# Mutating a helical minibinder against the ATP synthase epsilon chain

The starting design is a 93-residue minibinder that lays its first and third helices against the strands and adjoining loops of the ATP synthase epsilon chain from Peptostreptococcaceae. All structures and binding effects described here come from computational prediction, not laboratory measurement.

Target sequence: MATFNLQIVTPDKLFYNEEVDMLVVRTTEGDVGILKGHTDYVASLDIGIIKIKKDGVFKEATIAGGFIQVDKEKTTILTEAAEWPIEIDVERAKKAKELAESIINRKLSEREMDMAEVRLKKALNRIRTAQKD

Starting design: DKNKKKFRKFFRKLLDFIREVLESDIDNLEDITEKFKSVLGEFKKNEEDFDPGPEGPNQKERLKLAEEQFEKAVKKKKEKFEKKKKKKKKKKK

This is the structural model for those sequences.
Amino acid sequence: MATFNLQIVTPDKLFYNEEVDMLVVRTTEGDVGILKGHTDYVASLDIGIIKIKKDGVFKEATIAGGFIQVDKEKTTILTEAAEWPIEIDVERAKKAKELAESIINRKLSEREMDMAEVRLKKALNRIRTAQKD
Amino acid sequence: DKNKKKFRKFFRKLLDFIREVLESDIDNLEDITEKFKSVLGEFKKNEEDFDPGPEGPNQKERLKLAEEQFEKAVKKKKEKFEKKKKKKKKKKK
Repeated sequence: MATFNLQIVTPDKLFYNEEVDMLVVRTTEGDVGILKGHTDYVASLDIGIIKIKKDGVFKEATIAGGFIQVDKEKTTILTEAAEWPIEIDVERAKKAKELAESIINRKLSEREMDMAEVRLKKALNRIRTAQKD
Repeated sequence: DKNKKKFRKFFRKLLDFIREVLESDIDNLEDITEKFKSVLGEFKKNEEDFDPGPEGPNQKERLKLAEEQFEKAVKKKKEKFEKKKKKKKKKKK
């Protein structure tokens, strides 16, 4: 299978740096599948799940938004956070969900509500991913 | 570990600016670029406070990647704006 280098970088670590068969990401413009030889491409990533195919096997990870840059030989994702499903602390994610919902229900400022909505999206994504079969 | 936390905050600010370039109005681009350069300049001023990582991209390499992605986001925003101007020009008779 033709491969390309996938590099996923967070503020804390190099989350991923391997040759892969395929990457599926959710961009703000839609879902995109990346294979070797993909044309140059840049986009903002939504909060969601990425799917990585390596040696014929798919793995999923959460992405807390970010940016993707694709060229012919290398794809680089910069993200605030990335987690494998087993790494997700579900109880902390549930508490983050409840806190964000409380802020939204108070209807404080537009800025605080916007920030809380982003935090809610992150929490829900992590909970759903961790609880997936 | 103070240096690791400081770098994390710095890196997150850079990612926020990259996202802001793609999502905000072209009129804000100059302001966003000045802010990005200012934050990057503060990092370079305090460079000795940041350690390279033992494996994978170190802090300098991660900053270089963020800078490159910022530049590409700016290019994409400008290209989208120029396409919009050309469409308006074709509609005028």

On helix 1, binder F11 and L15 cover a patch around target P11, L78 and T79, while I18 and L22 meet target F67. Binder R8 and R12 form salt bridges with target D12 and E80, respectively. On helix 3, binder R62 hydrogen-bonds to the backbone of target T10 and P11, and binder Q69, K72, A73 and K76 spread across target L78, F67, Q69 and V42. Both chains have a Q69.

## A73G

A73G retains about the predicted affinity of the starting design. The binder's alanine on helix 3 touches target F67, whereas glycine has no lasting contact. That methyl group appears to contribute little, and the starting design remains the current lead.

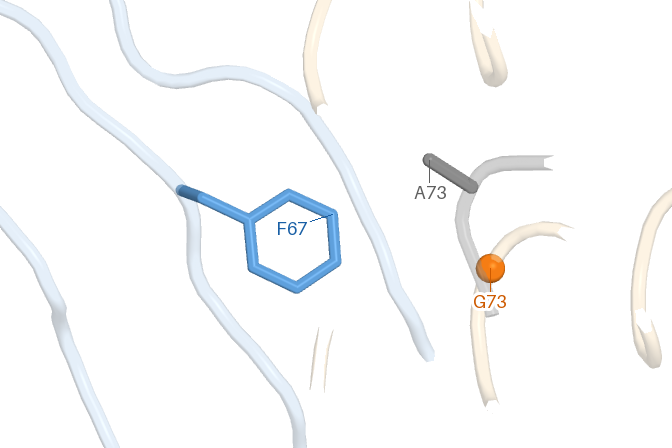
Binder A73G beside target F67, with the old side chain in gray, the new one in orange and target residues in blue. Throughout, dashed lines are the polar contacts of just the one model drawn; the discussion ignores those that don't recur across predictions.

## L22P

L22P leaves the design a weaker predicted binder. The leucine rests against target F67, and with proline the model finds no reliable placement for the binder. Proline lacks the amide hydrogen needed for helical hydrogen bonding, so distortion of helix 1 may matter more than the lost contact. The mutation is dropped.

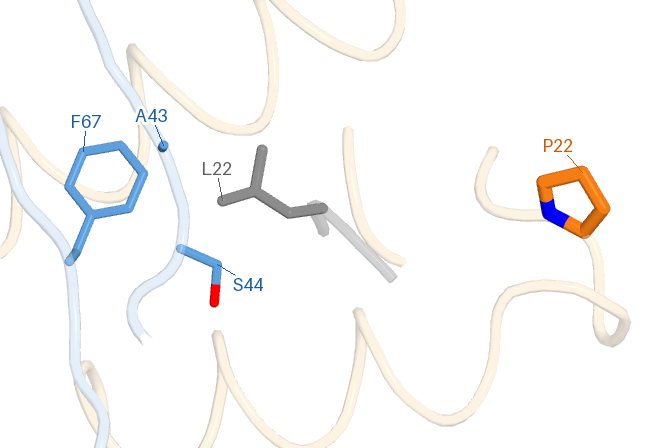
L22P laid onto the earlier design's pose, near target A43, S44 and F67.

## F11I

For F11I, the computed result is weaker binding. The binder's phenylalanine spans target T10, P11 and L78, while the isoleucine variant has no dependable docking position. Isoleucine is hydrophobic but shorter and branched near the backbone, and probably cannot cover the same surface as a flat ring. F11 stays.

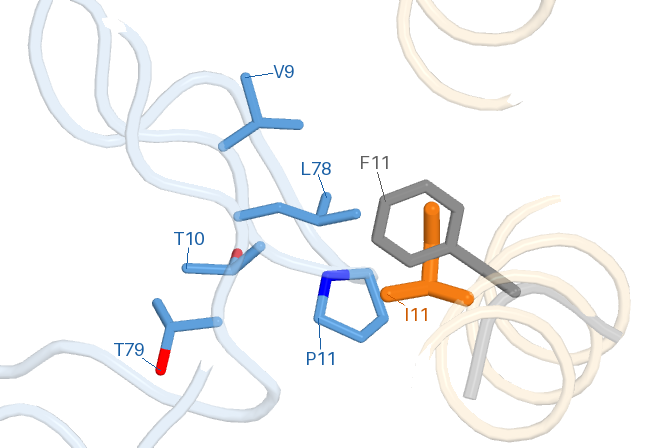
Binder F11I with target V9, T10, P11, L78 and T79.

## A66M

The A66M variant is predicted to bind far more tightly than the current lead. Alanine on helix 3 only grazes target L78, but methionine settles against it. The long, flexible, nonpolar side chain plausibly fills space left open over the target's strands.

Helix 1 gains too: binder F11 reaches target V9, L15 reaches target G66, and R19 hydrogen-bonds to the backbone of target L45. Binder Q69 loses its bond to the backbone of target T76. The A66M design becomes the current lead.

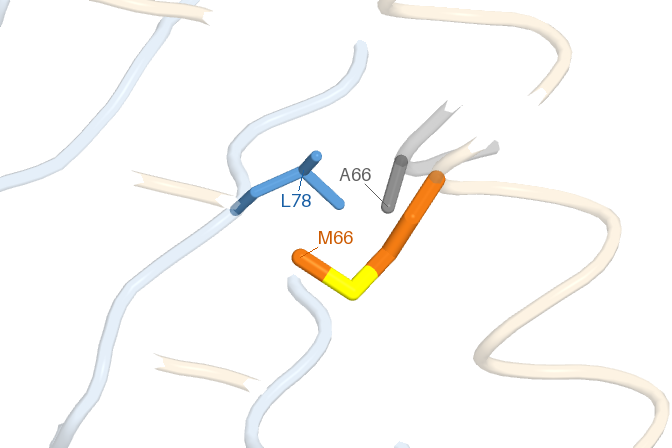
Binder A66M next to target L78.

## F11L

Per the model, F11L sharply lowers affinity. In the current lead, the phenylalanine contacts target V9, T10, P11 and T79; with leucine, the complex cannot be modelled with confidence. Leucine lacks isoleucine's branch near the backbone yet also loses, which points to ring size and shape as the requirement. F11L is set aside.

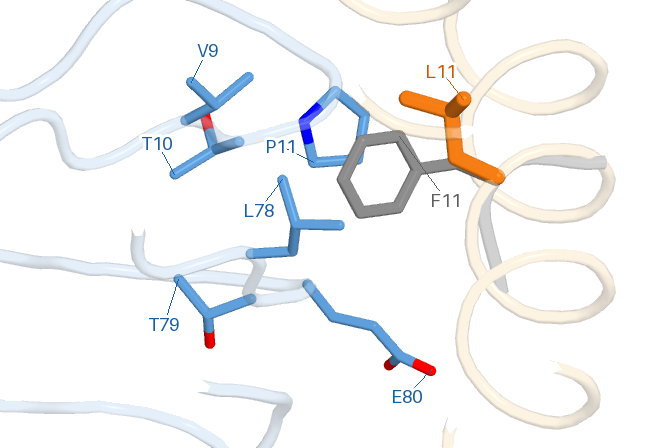
F11L overlaid on the earlier design's pose, among target V9, T10, P11, L78, T79 and E80.

## R19W + R62K + Q69Y

Predicted affinity with R19W + R62K + Q69Y is greatly diminished, and the binder's placement becomes uncertain. Beforehand, binder R19 hydrogen-bonds to target S44 and the backbone of L45 and G66. Binder R62 bonds to the backbone of target T10, and binder Q69 fits among target F67, Q69, T76 and L78.

Tryptophan and lysine cannot reproduce arginine's array of hydrogen-bond donors, and tyrosine may crowd the glutamine's space. The loss cannot be assigned to any one mutation, and none is kept.

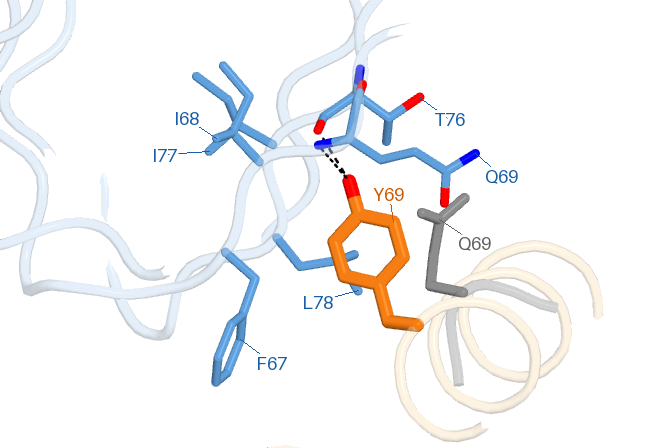
Binder Q69Y with target F67, I68, Q69, T76, I77 and L78.

## F11Q

F11Q makes the design a much weaker binder in the prediction. The ring's contacts with target V9, T10, P11 and T79 give way to a complex with no trustworthy arrangement. Glutamine removes the aromatic surface and brings a polar amide to a largely nonpolar patch, both likely costs. The current lead keeps F11.

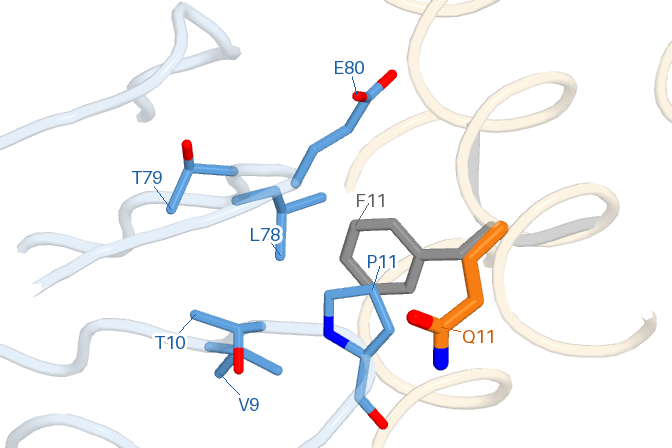
F11Q superimposed on the earlier design's pose, with target V9, T10, P11, L78, T79 and E80.

## L15Q + G56R + L65A

Binding is computed to be far weaker with L15Q + G56R + L65A. Binder L15 lies against target G66, L78 and T79; glutamine instead touches target F67 and hydrogen-bonds to the backbone of L78. Binder L65 covers target V9, T76 and L78, while alanine only skims the strands. Loop position 56 makes no stable target contact with either side chain.

Binder R19 also loses its bonds to the target backbone, and a new hydrogen bond from binder E61 to target Q7 does not rescue the design. Removing both leucines is the likely cost, though their shares are not separated here. The set is discarded.

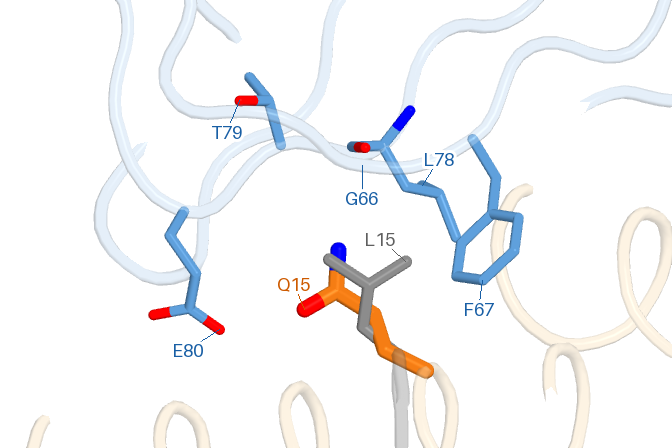
Binder L15Q with target G66, F67, L78, T79 and E80.

## F7V

The modelled F7V complex is much less tightly bound than the current lead. Phenylalanine on helix 1 leans against target P11, which valine hardly reaches, and binder R19 loses its hold on target L45 and G66. Aromatic rings stack well against proline, and the distant loss suggests that this ring also helps position the helix. F7 is retained.

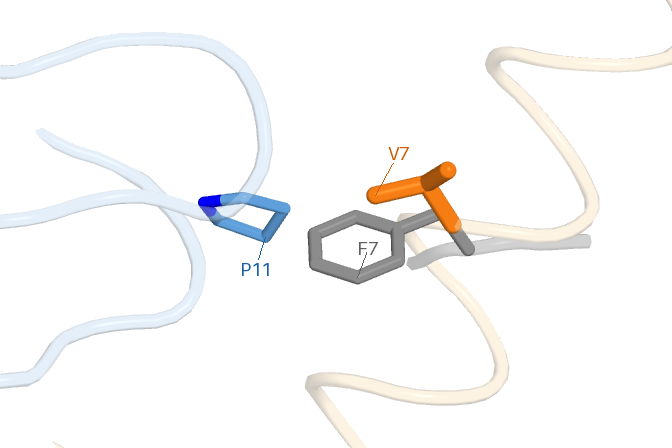
Binder F7V beside target P11.

## L22N + K72L + K76R

According to the model, L22N + K72L + K76R leaves affinity about the same. Binder N22 keeps the leucine's contact with target F67 but loses V42 and A43. Binder L72 still touches target Q69 but cannot keep the lysine's salt bridge to D71. Binder R76 trades contact with target V42 for a salt bridge to D40 and a hydrogen bond to the backbone of V70.

Gains and losses may cancel at this end of the site. The tolerance of asparagine also supports a backbone explanation for L22P. The current lead is unchanged.

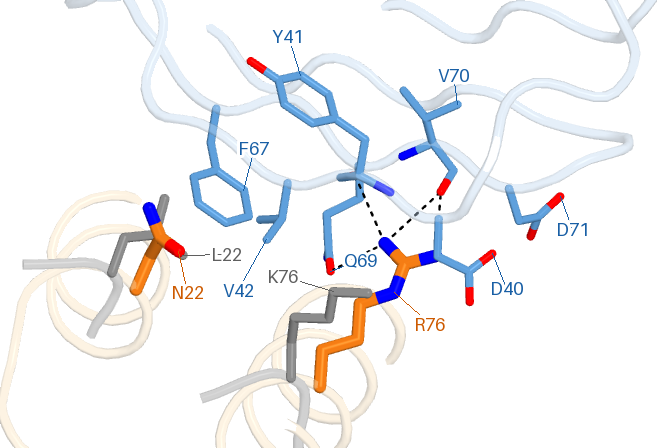
Binder K76R and L22N with target D40, Y41, V42, F67, Q69, V70 and D71.

## L65A

With L65A alone, predicted affinity falls far below that of the current lead. The leucine's contacts with target V9, T76 and L78 shrink to glancing ones. Binder L15 also loses target G66 and T79, and binder R12 loses its salt bridge to target E80.

Nonpolar bulk at position 65 seems to help seat both helices. This mutation could by itself account for the earlier loss with L15Q + G56R + L65A, and it is not kept.

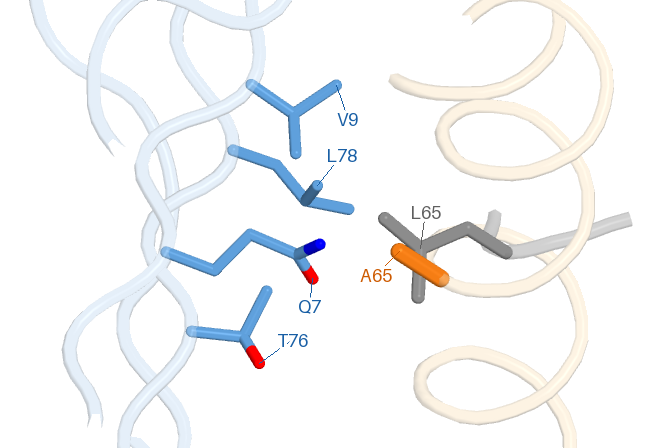
Binder L65A with target Q7, V9, T76 and L78.

## L15A

L15A leaves a far weaker binder, as modelled. The leucine sits against target G66, L78 and T79, and with alanine no convincing bound arrangement emerges. A methyl group probably leaves a gap at the heart of the interface, so L15 stays.

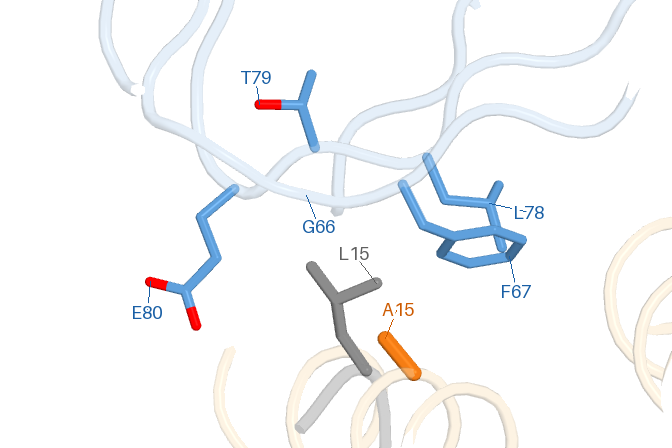
Binder L15A with target G66, F67, L78, T79 and E80.

## F11W + R19Q + L65I

The calculation gives tighter binding for F11W + R19Q + L65I. Binder W11 keeps the phenylalanine's contacts with target V9, T10 and P11, adds L78, and hydrogen-bonds to the backbone of T79. Binder Q19 gives up the arginine's hydrogen bonds and merely brushes target S44. Binder I65 stays on target V9, exchanging T76 and L78 for Q7. Elsewhere, binder Q69 gains hydrogen bonds to target Q69 and T76 but loses contact with F67.

Tryptophan offers a broad ring plus an NH donor, which fits the earlier results at position 11, and isoleucine preserves nonpolar bulk at 65. No mutation is isolated, so the credit belongs to the set, although R19's bonds are evidently dispensable in this combination. This design becomes the current lead.

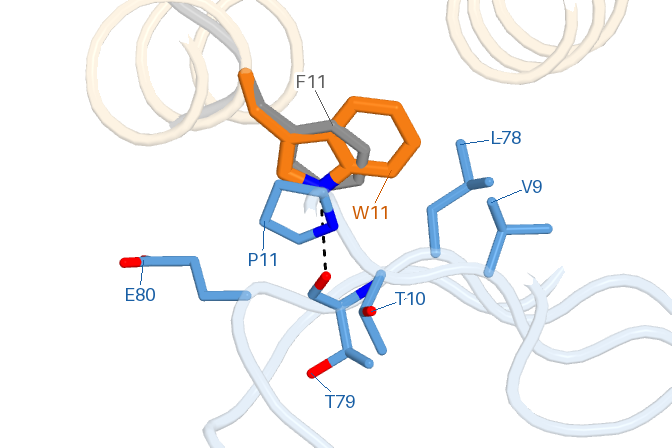
Binder F11W with target V9, T10, P11, L78, T79 and E80.

## K4R + R8K + A73G

The K4R + R8K + A73G variant is expected to bind less tightly than the current lead. Binder K4 has no persistent contact, and arginine there just reaches target D12. Binder K8 preserves the arginine's contact with target P11 and salt bridge to D12. Binder G73 keeps a backbone hydrogen bond to target Q69 but loses F67, and binder Q69 loses its bond to target T76.

These modest changes do not clearly explain the decline, especially as A73G alone is neutral in the starting design. The mutations are not carried forward.

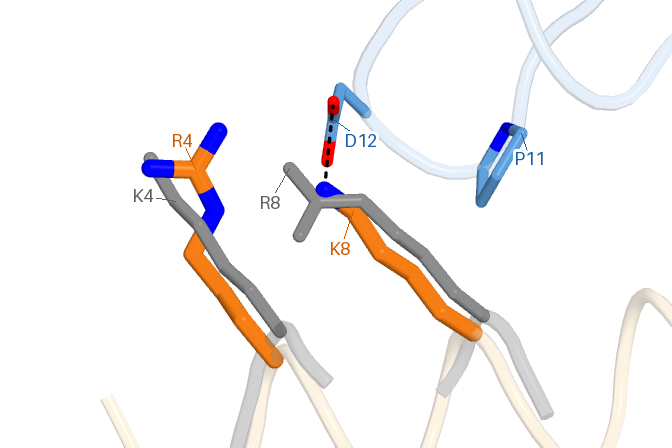
Binder R8K and K4R near target P11 and D12.

## K92P

Per the model, K92P makes little difference to affinity. Neither lysine nor proline engages the target from this position at the tip of helix 3, where a helix-breaking residue presumably has little to disrupt. The current lead stands.

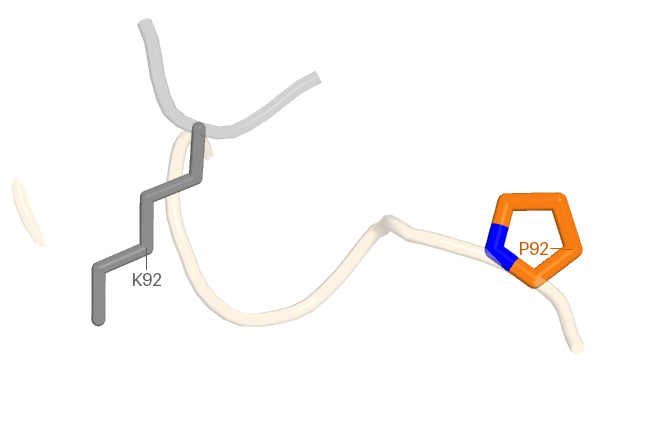
K92P with the old binder laid onto the new pose, and no target residue close enough to draw.

## R8K + I18A + K76I

Predicted affinity is roughly retained with R8K + I18A + K76I. Binder K8 maintains the salt bridge to target D12, and A18 still touches target F67. Binder I76 keeps contact with target V42 but gives up the lysine's interactions with D40, Q69, V70 and D71.

Binder Q69 also loses its hydrogen bonds, while binder L15 and L22 pick up target G66 and S44, respectively. The added packing may compensate, or the lost polar bonds may be worth little in competition with water. The current lead is kept.

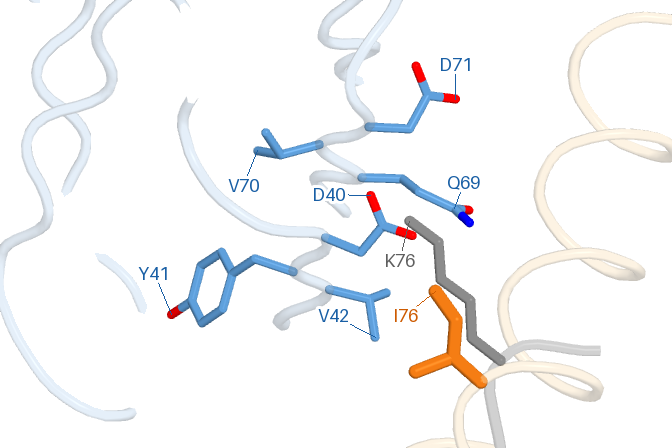
Binder K76I with target D40, Y41, V42, Q69, V70 and D71.

## The final design

The best design overall carries F11W + R19Q + L65I + A66M. Its interface is modelled with confidence, and it is predicted to bind far better than the starting design.

Final sequence: DKNKKKFRKFWRKLLDFIQEVLESDIDNLEDITEKFKSVLGEFKKNEEDFDPGPEGPNQKERLKIMEEQFEKAVKKKKEKFEKKKKKKKKKKK

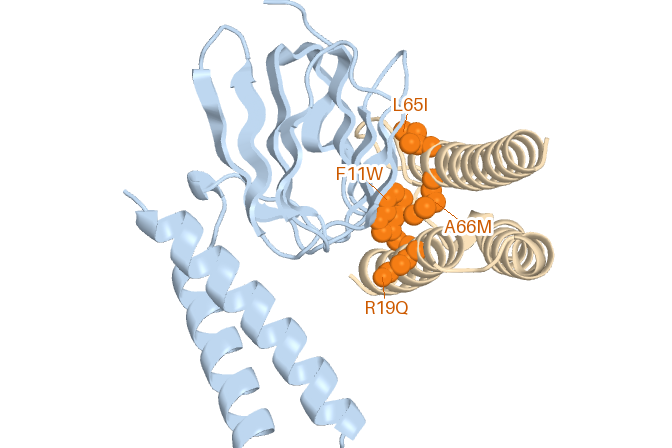
The whole final complex, with the target in pale blue, the binder in pale orange and side chains that differ from the start as orange spheres.

## What this target wants from a binder

The predictions favor substantial nonpolar coverage of target V9, P11 and L78. On the binder, that means phenylalanine at 7, a large aromatic at 11, leucine at 15, leucine or isoleucine at 65, and methionine at 66, the clearest single gain. Around this core, the favored design pairs basic residues at 8 and 12 with target D12 and E80, and keeps R62 bonded to the backbone of target T10 and P11, although these interactions are not tested individually.

Binder positions 18, 22, 72 and 76, facing target F67, V42 and their polar neighbors, appear more forgiving within the combinations tried. The predictions argue against shrinking the side chains at 7, 15 or 65, replacing the ring at 11 with an aliphatic or small polar group, and putting proline into the contacting stretch of helix 1.